# Tuning a minibinder against a DUF4325 domain-containing protein

Target, a DUF4325 domain-containing protein from bacterial candidate phyla (possibly one domain of it): MKTIKLIHFGKNLVSRPIAKQVFLAAEVNKFEVMFDCKGVEFMSSSFADELFAKGKDRFGKKFKITNLNNQPLLVEIIKQSFITRDKFTVV

Starting minibinder, 87 residues: SLRERKRKELLEEAIRIEERAKREGAPEEAEAARELREALEKGAEAAIKAAKRIALGIKPGPGDEPSKVDNEFRSLLAKAYKLKNLN

Computed backbone of the complex, before any changes:
């Protein structure tokens, strides 16, 4: 499984354009990738939605997100992106 | 306790960030830092909740630019949320 190191895109992952760049890199492998969060200090809701939530919608939960051990805020932001997207798809 | 010691350290950090944001003419960051400072003054649980709410509300700047909220403040939000992992 290919690993995409998010730190290569920045310590503070806050914009949708950067998320789209990561999305394209993951799309090469049909989202069968491991997103490595080591070194990432912050992630916005917009970034998480554009990458993880949209990735899940389009390709299913085929990807893994790793190195969140000491990053509880990142975990919460990522979780919330999935919850927010699910609300828009449930009646 | 370790949680209370850390809360007080983060409160001092929030005060400095709020004052810097005011001085540098960053009113959105100054307001967010004030909210976190006030929550830190109330206690660890208030700070944890505020850190999550503030972090979820940070948006990119106009034209898909990176958020104008400073990296130091983003780091403070993460540290405040980590209070939930301390005794």
């Amino acid at each position: 499984m290919k690993t995409i190191k998010l730190i290569h895109f920045g310590k503070n992952l806050v914009s949708r354009p950067i998320a789209k760049q990561v999305f394209l890199a993951a799309e090469v492998n049909k989202f069968e990738v491991m997103f490595d969060c080591k070194g990432v200090e912050f992630m916005s809701s917009s970034f998480a939605d554009e990458l993880f939530a949209k990735g899940k919608d389009r390709f299913g939960k085929k990807f893994k997100i790793t190195n969140l051990n000491n990053q509880p805020l990142l975990v919460e932001i990522i979780k919330q992106s999935f919850i927010t997207r699910d609300k828009f798809t449930v009646v | 306790s370790l949680r209370e010691r850390k809360r007080k350290e983060l409160l001092e950090e929030a005060i400095r960030i709020e004052e810097r944001a005011k001085r540098e003419g960053a009113p959105e960051e100054a307001e967010a830092a004030r909210e976190l400072r006030e929550a830190l003054e109330k206690g660890a649980e208030a700070a944890i909740k505020a850190a999550k709410r503030i972090a979820l509300g940070i948006k990119p700047g106009p034209g898909d630019e990176p958020s104008k909220v400073d990296n130091e403040f983003r780091s403070l939000l993460a540290k405040a949320y980590k209070l939930k992992n301390l005794n």

The target site ran from Asn12, Val14, Ser15 and Pro17, past Phe42, Ser45 and Ser46, to a helix bearing Pro72, Leu73, Glu76, Ile77 and Gln80. The binder faced it with helix 3 (including positions 52–56), a loop (58–67) and helix 4 (71–85).

All structures and binding effects here were computed, not measured. Each trial made substitutions in the best binder so far, called the parent sequence, and was compared with it.

## Trial 1: Lys52Tyr + Ala55Tyr

When Lys52Tyr + Ala55Tyr went into the binder, predicted affinity fell sharply. On helix 3, Lys52 had formed a salt bridge with target Glu76, and Ala55 had rested against target Phe42 and Leu73. The variant could not be placed reliably, so crowding by the rings is only a guess. The parent sequence stayed.

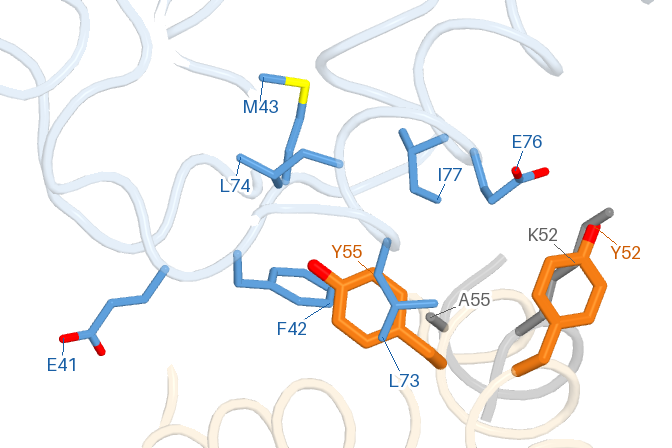
Lys52Tyr + Ala55Tyr, with old side chains gray, new ones orange and target residues, including Phe42, Leu73 and Glu76, blue. Each close-up shows one of several predicted models, with close polar atoms joined by dashes; only those that persist from model to model count as bonds in the text.

## Trial 2: Arg74Ile + Ala78Val

With Arg74Ile + Ala78Val in place, the binder was predicted to bind better, and both were kept. On helix 4, Arg74 had lain against target Val14 and Phe42, whereas Ile74 met target Asn12 and Phe42. Val78 added a light touch on the same ring. Branched nonpolar side chains plausibly suited that aromatic surface, though neither was tested alone.

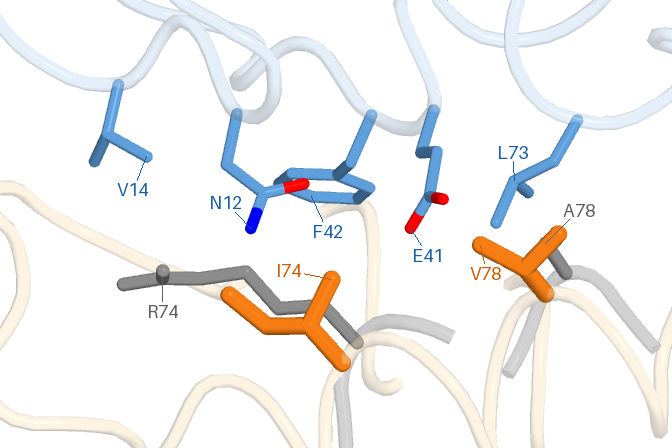
Arg74Ile + Ala78Val with target Asn12, Val14, Glu41, Phe42 and Leu73.

## Trial 3: Pro60Leu + Asp64Trp + Lys82Ser

Modelling indicated that Pro60Leu + Asp64Trp + Lys82Ser hurt binding badly, so they were dropped. In the binder's loop, position 60 moved from target Ser46 to Val14 and Ser15, position 64 left target Pro17, and Ser67 lost target Val14. Ser82 scarcely reached target Pro72, which lysine had contacted. A rearranged loop may explain part of the loss.

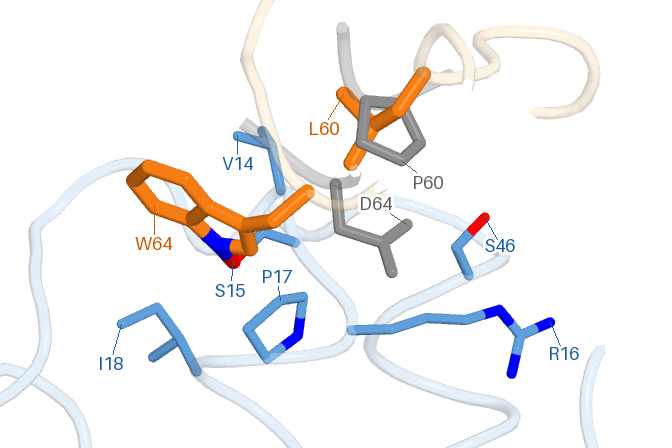
Pro60Leu + Asp64Trp with target Val14, Ser15, Pro17 and Ser46.

## Trial 4: Ala55Leu + Ser67Gln

With Ala55Leu + Ser67Gln, predicted binding weakened greatly, and the parent sequence stood. Both positions kept their partners, but binder Leu56 lost its backbone hydrogen bond with target Ser45 and traded target Gln80 for Leu73. Binder Asn71 also lost a hydrogen bond to target Asn12. The larger side chains may have nudged their neighbours out of place.

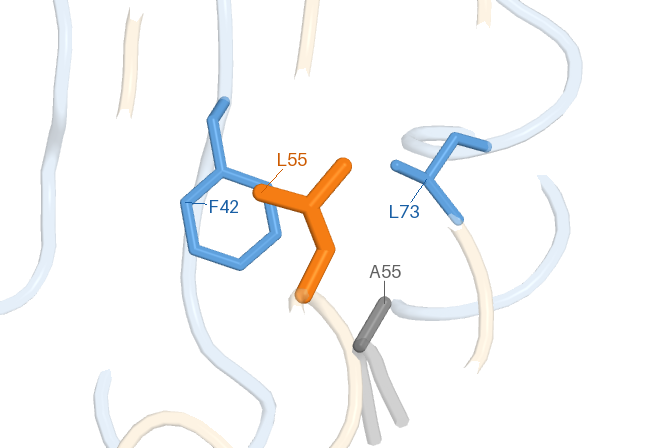
Ala55Leu with target Phe42 and Leu73.

## Trial 5: Asn71Asp + Asn85Leu

Asn71Asp + Asn85Leu, placed in the parent sequence, shifted computed binding favorably and were carried forward. Asp71 preserved the hydrogen bond to target Asn12. Leu85 settled against target Asn70 and Pro72, which asparagine had only grazed, and binder Lys84 also reached that proline. Covering its nonpolar ring probably helped, but the new charge at 71 could have contributed.

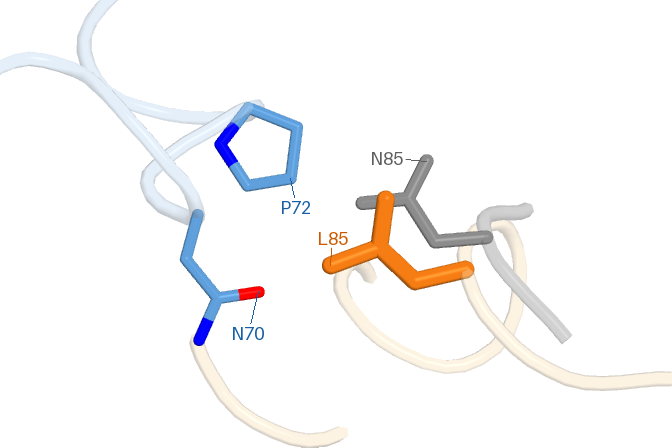
Asn85Leu with target Asn70 and Pro72.

## Trial 6: Asp71Glu + Tyr81Trp

When Asp71Glu + Tyr81Trp were introduced, expected affinity dropped steeply, and neither was kept. Asp71 had hydrogen-bonded to target Asn12, while Tyr81 had covered target Pro72, Leu73 and Glu76. Both replacements were chemically similar but larger, hinting at tight spacing along helix 4, although there was no dependable complex to inspect.

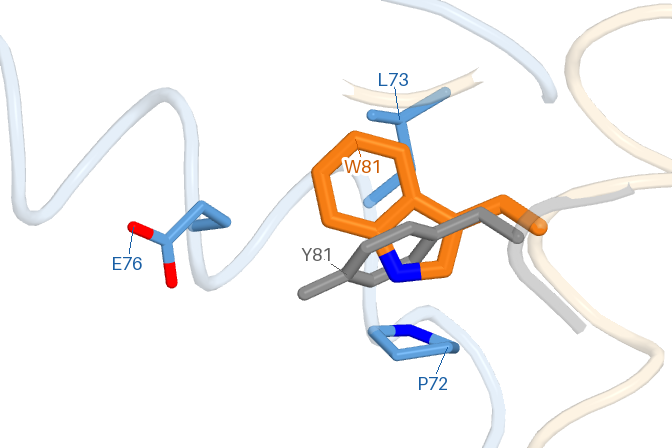
Tyr81Trp with target Pro72, Leu73 and Glu76.

## Trial 7: Ile74Lys + Leu85Glu

Carrying Ile74Lys + Leu85Glu, the binder was predicted to bind worse, so the parent sequence remained. Lys74 still met target Phe42, but binder Val78 lost it. Glu85 held target Pro72 and gave up Asn70, whose backbone gained a hydrogen bond from binder Lys82. Charged groups were probably poorer partners for the phenylalanine and proline rings.

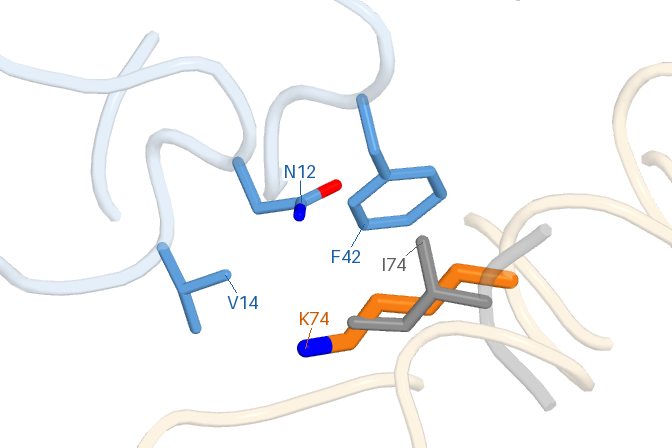
Ile74Lys with target Asn12, Val14 and Phe42.

## Trial 8: Leu56Lys + Pro60Val + Leu77Glu

In the calculations, Leu56Lys + Pro60Val + Leu77Glu hurt binding severely and were discarded. Leu56 had contacted target Ser45, Ile77 and Gln80, Pro60 had leaned on target Ser46, and binder Leu77 had skimmed target Leu73. No trustworthy arrangement emerged, but placing charges beside nonpolar target residues may have been costly.

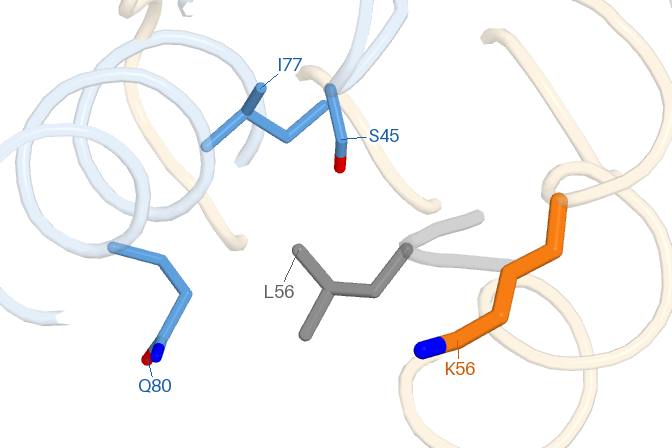
Leu56Lys, overlaid on the parent complex, with target Ser45, Ile77 and Gln80.

## Trial 9: Ala55Leu + Ser67Glu

With Ala55Leu + Ser67Glu, modelled binding became much weaker, and the pair was rejected. Leu55 still met target Phe42 and Leu73, but Glu67 only brushed target Val14. Binder Leu56 lost target Gln80, and binder Lys82 and Lys84 lost target Pro72. As in trial 4, leucine may have been too bulky at 55, though position 67 changed both times.

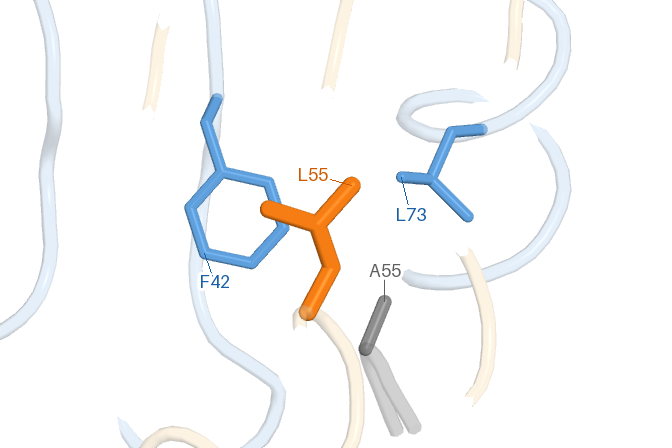
Ala55Leu beside target Phe42 and Leu73.

## Trial 10: Asp71Gly + Ile74Thr

Asp71Gly + Ile74Thr moved predicted binding unfavorably, leaving the parent sequence unchanged. Gly71 lost the hydrogen bond to target Asn12, while Thr74 stayed on target Phe42 with less nonpolar surface to offer. Glycine also tends to destabilize helices, so several causes were possible.

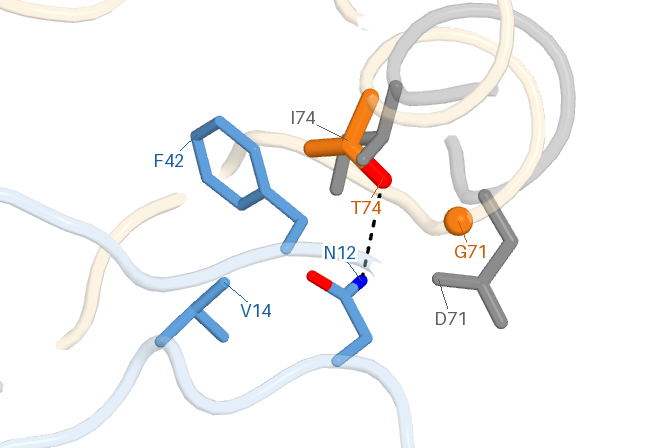
Asp71Gly + Ile74Thr with target Asn12, Val14 and Phe42.

## Trial 11: Lys52Trp

When Lys52Trp went in alone, predicted affinity rose, and it joined the parent sequence. Lysine had paired with target Glu76, whereas tryptophan spread across target Leu73, Glu76, Ile77 and Gln80, taking over the last two from binder Leu56. Its broad ring apparently outweighed the loss of both the salt bridge and binder Pro60's contact with target Ser46. Aromatic character was no guarantee, since Tyr52 had fared badly alongside Tyr55.

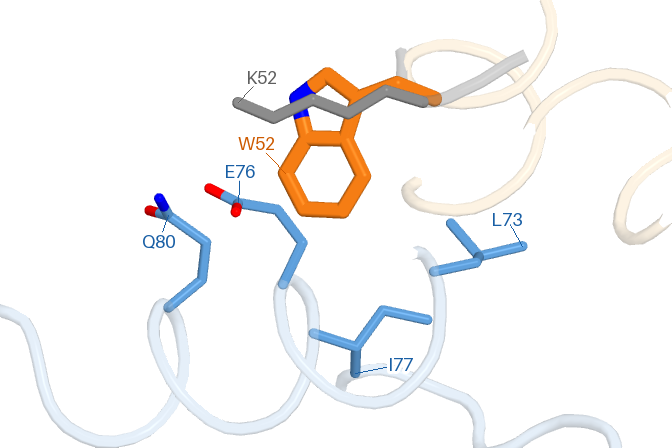
Lys52Trp with target Leu73, Glu76, Ile77 and Gln80.

## Trial 12: Ala55Gly

With Ala55Gly in place, the binder was expected to bind far worse, so alanine stayed. Removing the methyl group lost target Leu73 and left only a faint contact with target Phe42. It may also have loosened helix 3. Together with the leucine and tyrosine variants, this suggested a small space that alanine filled well.

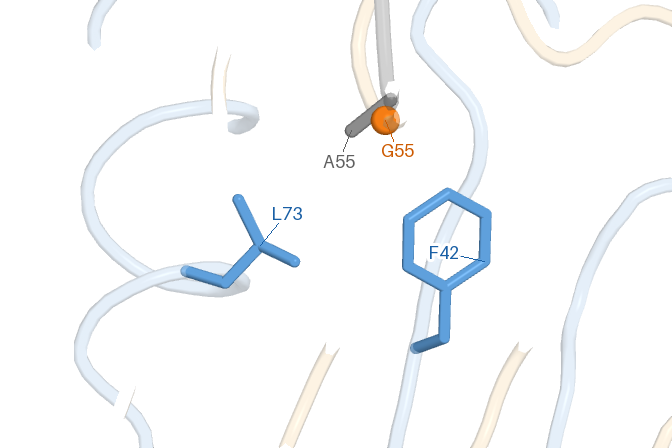
Ala55Gly with target Phe42 and Leu73.

## Trial 13: Trp52Lys + Lys59Met

On evaluation, Trp52Lys + Lys59Met hurt predicted binding and were set aside. Lys52 recovered its salt bridge with target Glu76, and binder Leu56 regained target Ser45, Ile77 and Gln80. Loop position 59 merely exchanged a glancing contact with target Val14 for one with Ser46. The result agreed with trial 11 in favoring tryptophan's coverage over the charge pair.

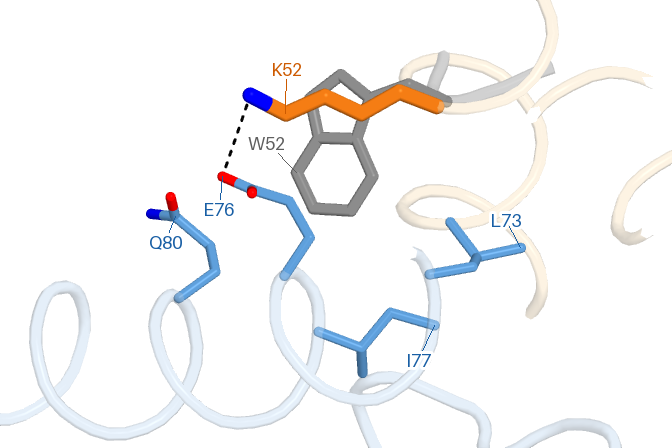
Trp52Lys with target Leu73, Glu76, Ile77 and Gln80.

## Trial 14: Lys59Arg + Asp71Lys

With Lys59Arg + Asp71Lys, computed binding weakened sharply, and neither was retained. Arg59 lost lysine's marginal contact with target Val14, and Lys71 lost the hydrogen bond to target Asn12. Reversing the charge near target Lys11 may also have introduced repulsion.

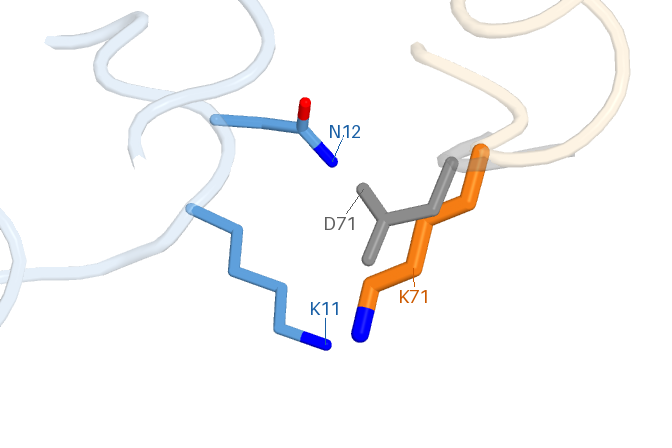
Asp71Lys with target Lys11 and Asn12.

## Trial 15: Leu56Ile + Ser67Pro + Ala80Val

Leu56Ile + Ser67Pro + Ala80Val shifted modelled binding favorably, giving a new parent sequence. Pro67 sat against target Val14, which serine had by then only grazed, and binder Asp64 gained a hydrogen bond to target Ser15, although binder Val78 eased off target Phe42. Binder position 56 still just skimmed target Ser45, and binder position 80 had no lasting contact before or after. Proline may have steadied the loop, but its effect was not isolated.

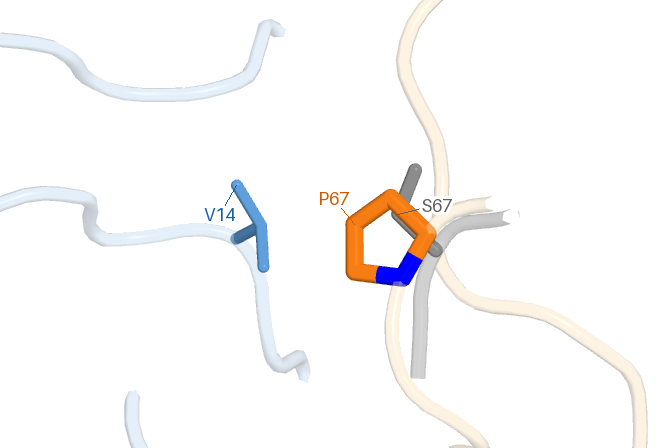
Ser67Pro with target Val14.

## Trial 16: Ile56Leu + Asp71Met + Tyr81Gln

When Ile56Leu + Asp71Met + Tyr81Gln entered the binder, predicted affinity fell heavily, and they were dropped. Met71 touched target Asn12 and Val14 without the hydrogen bond, and Gln81 abandoned target Pro72 and Leu73. The binder repositioned, bringing Leu56 onto target Leu73 and Glu76 while pulling Trp52 off target Ile77 and Gln80, and Ala55 off target Phe42. Losing anchors on helix 4 may have unsettled helix 3.

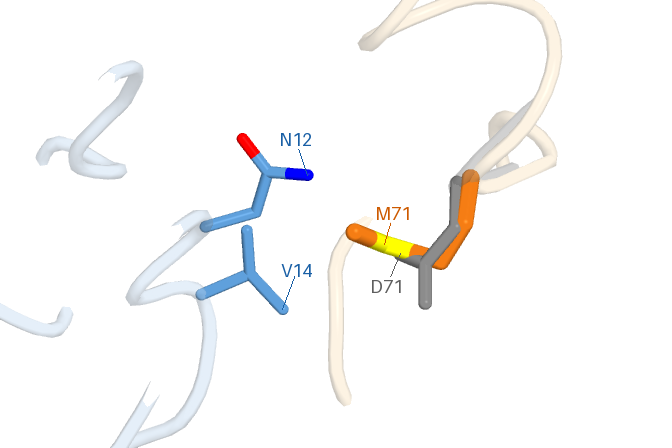
Asp71Met with target Asn12 and Val14, the parent binder overlaid on the new arrangement.

## Trial 17: Asp64Tyr + Ile74Ser + Leu85Trp

Bearing Asp64Tyr + Ile74Ser + Leu85Trp, the binder was predicted to bind much worse, so the parent sequence stood. Asp64 had engaged target Ser15 and Pro17, Ile74 had met target Asn12 and Phe42, and Leu85 had covered target Asn70 and Pro72. With separate patches altered and no reliable placement, the contacts could not identify a cause.

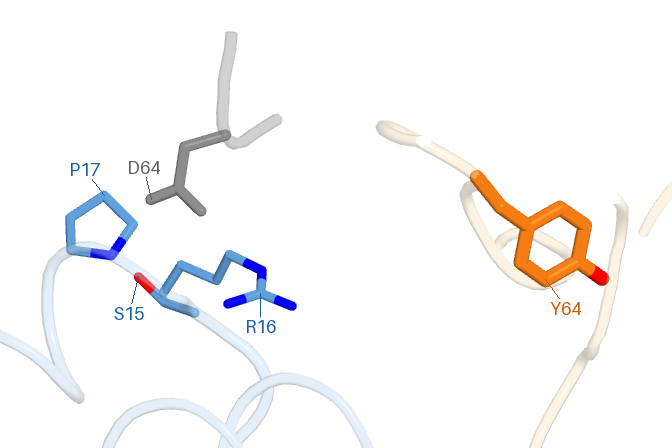
Asp64Tyr, overlaid on the parent complex, with target Ser15, Arg16 and Pro17.

## Trial 18: Ile58Val + Asp64Tyr + Lys84Leu

As modelled, Ile58Val + Asp64Tyr + Lys84Leu hurt binding greatly and were not kept. The shorter Val58 lost target Phe42, Tyr64 exchanged target Ser15 and Pro17 for a backbone hydrogen bond with Arg16, and Leu84 hardly reached target Pro72. As the binder moved, Trp52 gained a hydrogen bond to target Glu76 but lost Leu73 and Ile77, and binder Pro67 left target Val14. The new contacts apparently could not compensate.

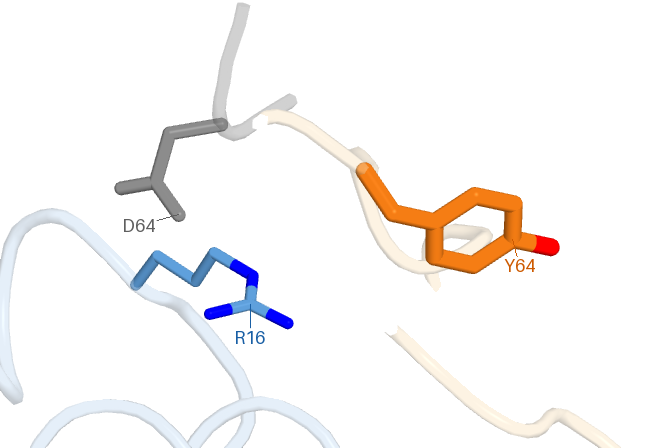
Asp64Tyr with target Arg16, the parent binder overlaid on the new arrangement.

## Trial 19: Ile58Tyr + Lys84Ala + Leu85Ala

Ile58Tyr + Lys84Ala + Leu85Ala shifted predicted binding strongly for the worse and were discarded. Tyr58 lost target Phe42, Ala85 lost target Asn70 and Pro72, and position 84 remained without a steady partner. The binder moved, breaking the hydrogen bond from its Asp64 to target Ser15. Tyrosine may have been too large at 58, and alanine too short at 85.

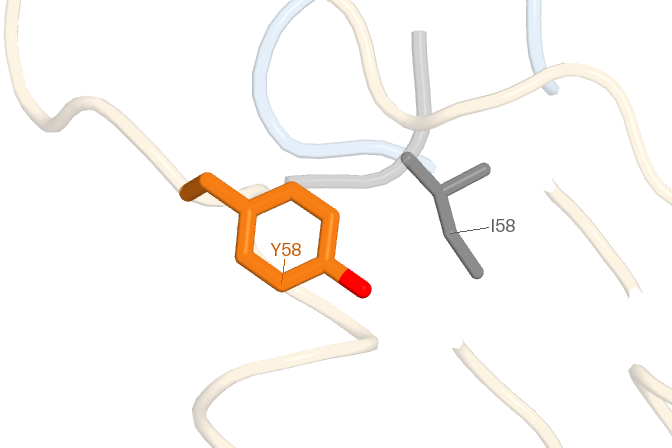
Ile58Tyr, with the parent binder overlaid on the new arrangement and no target residue near enough to draw.

## The best design

The trial 15 design was best overall, with far better predicted binding than the start. It carried Lys52Trp + Leu56Ile + Ser67Pro + Asn71Asp + Arg74Ile + Ala78Val + Ala80Val + Asn85Leu.

Final sequence: SLRERKRKELLEEAIRIEERAKREGAPEEAEAARELREALEKGAEAAIKAAWRIAIGIKPGPGDEPPKVDDEFISLLVKVYKLKLLN

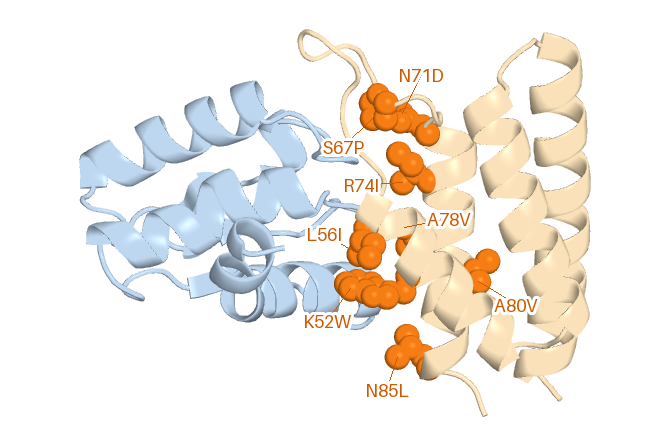
The final complex, with the target pale blue, the binder pale orange and side chains that differ from the start as orange spheres.

## What this target wants from a binder

The predictions favor well-fitted nonpolar side chains over target Phe42 and the target helix from Pro72 to Gln80. The clearest evidence, from single substitutions, supports a broad tryptophan at binder position 52 and a small alanine at 55.

Combined substitutions give less certain support for binder Ile58 and Ile74 against target Phe42, binder Tyr81 and Leu85 around target Pro72, and binder Pro67 against target Val14. At the polar edge, the models favor short hydrogen-bond acceptors: binder Asp64 for target Ser15 and binder Asp71 for target Asn12.

They disfavor glycine at binder position 55, and probably bulky residues there too. Variants also fared worse when they put charges at 56, 74 or 85, placed aromatics at 64, or replaced Ile58, Asp71 or Tyr81, though always alongside other changes.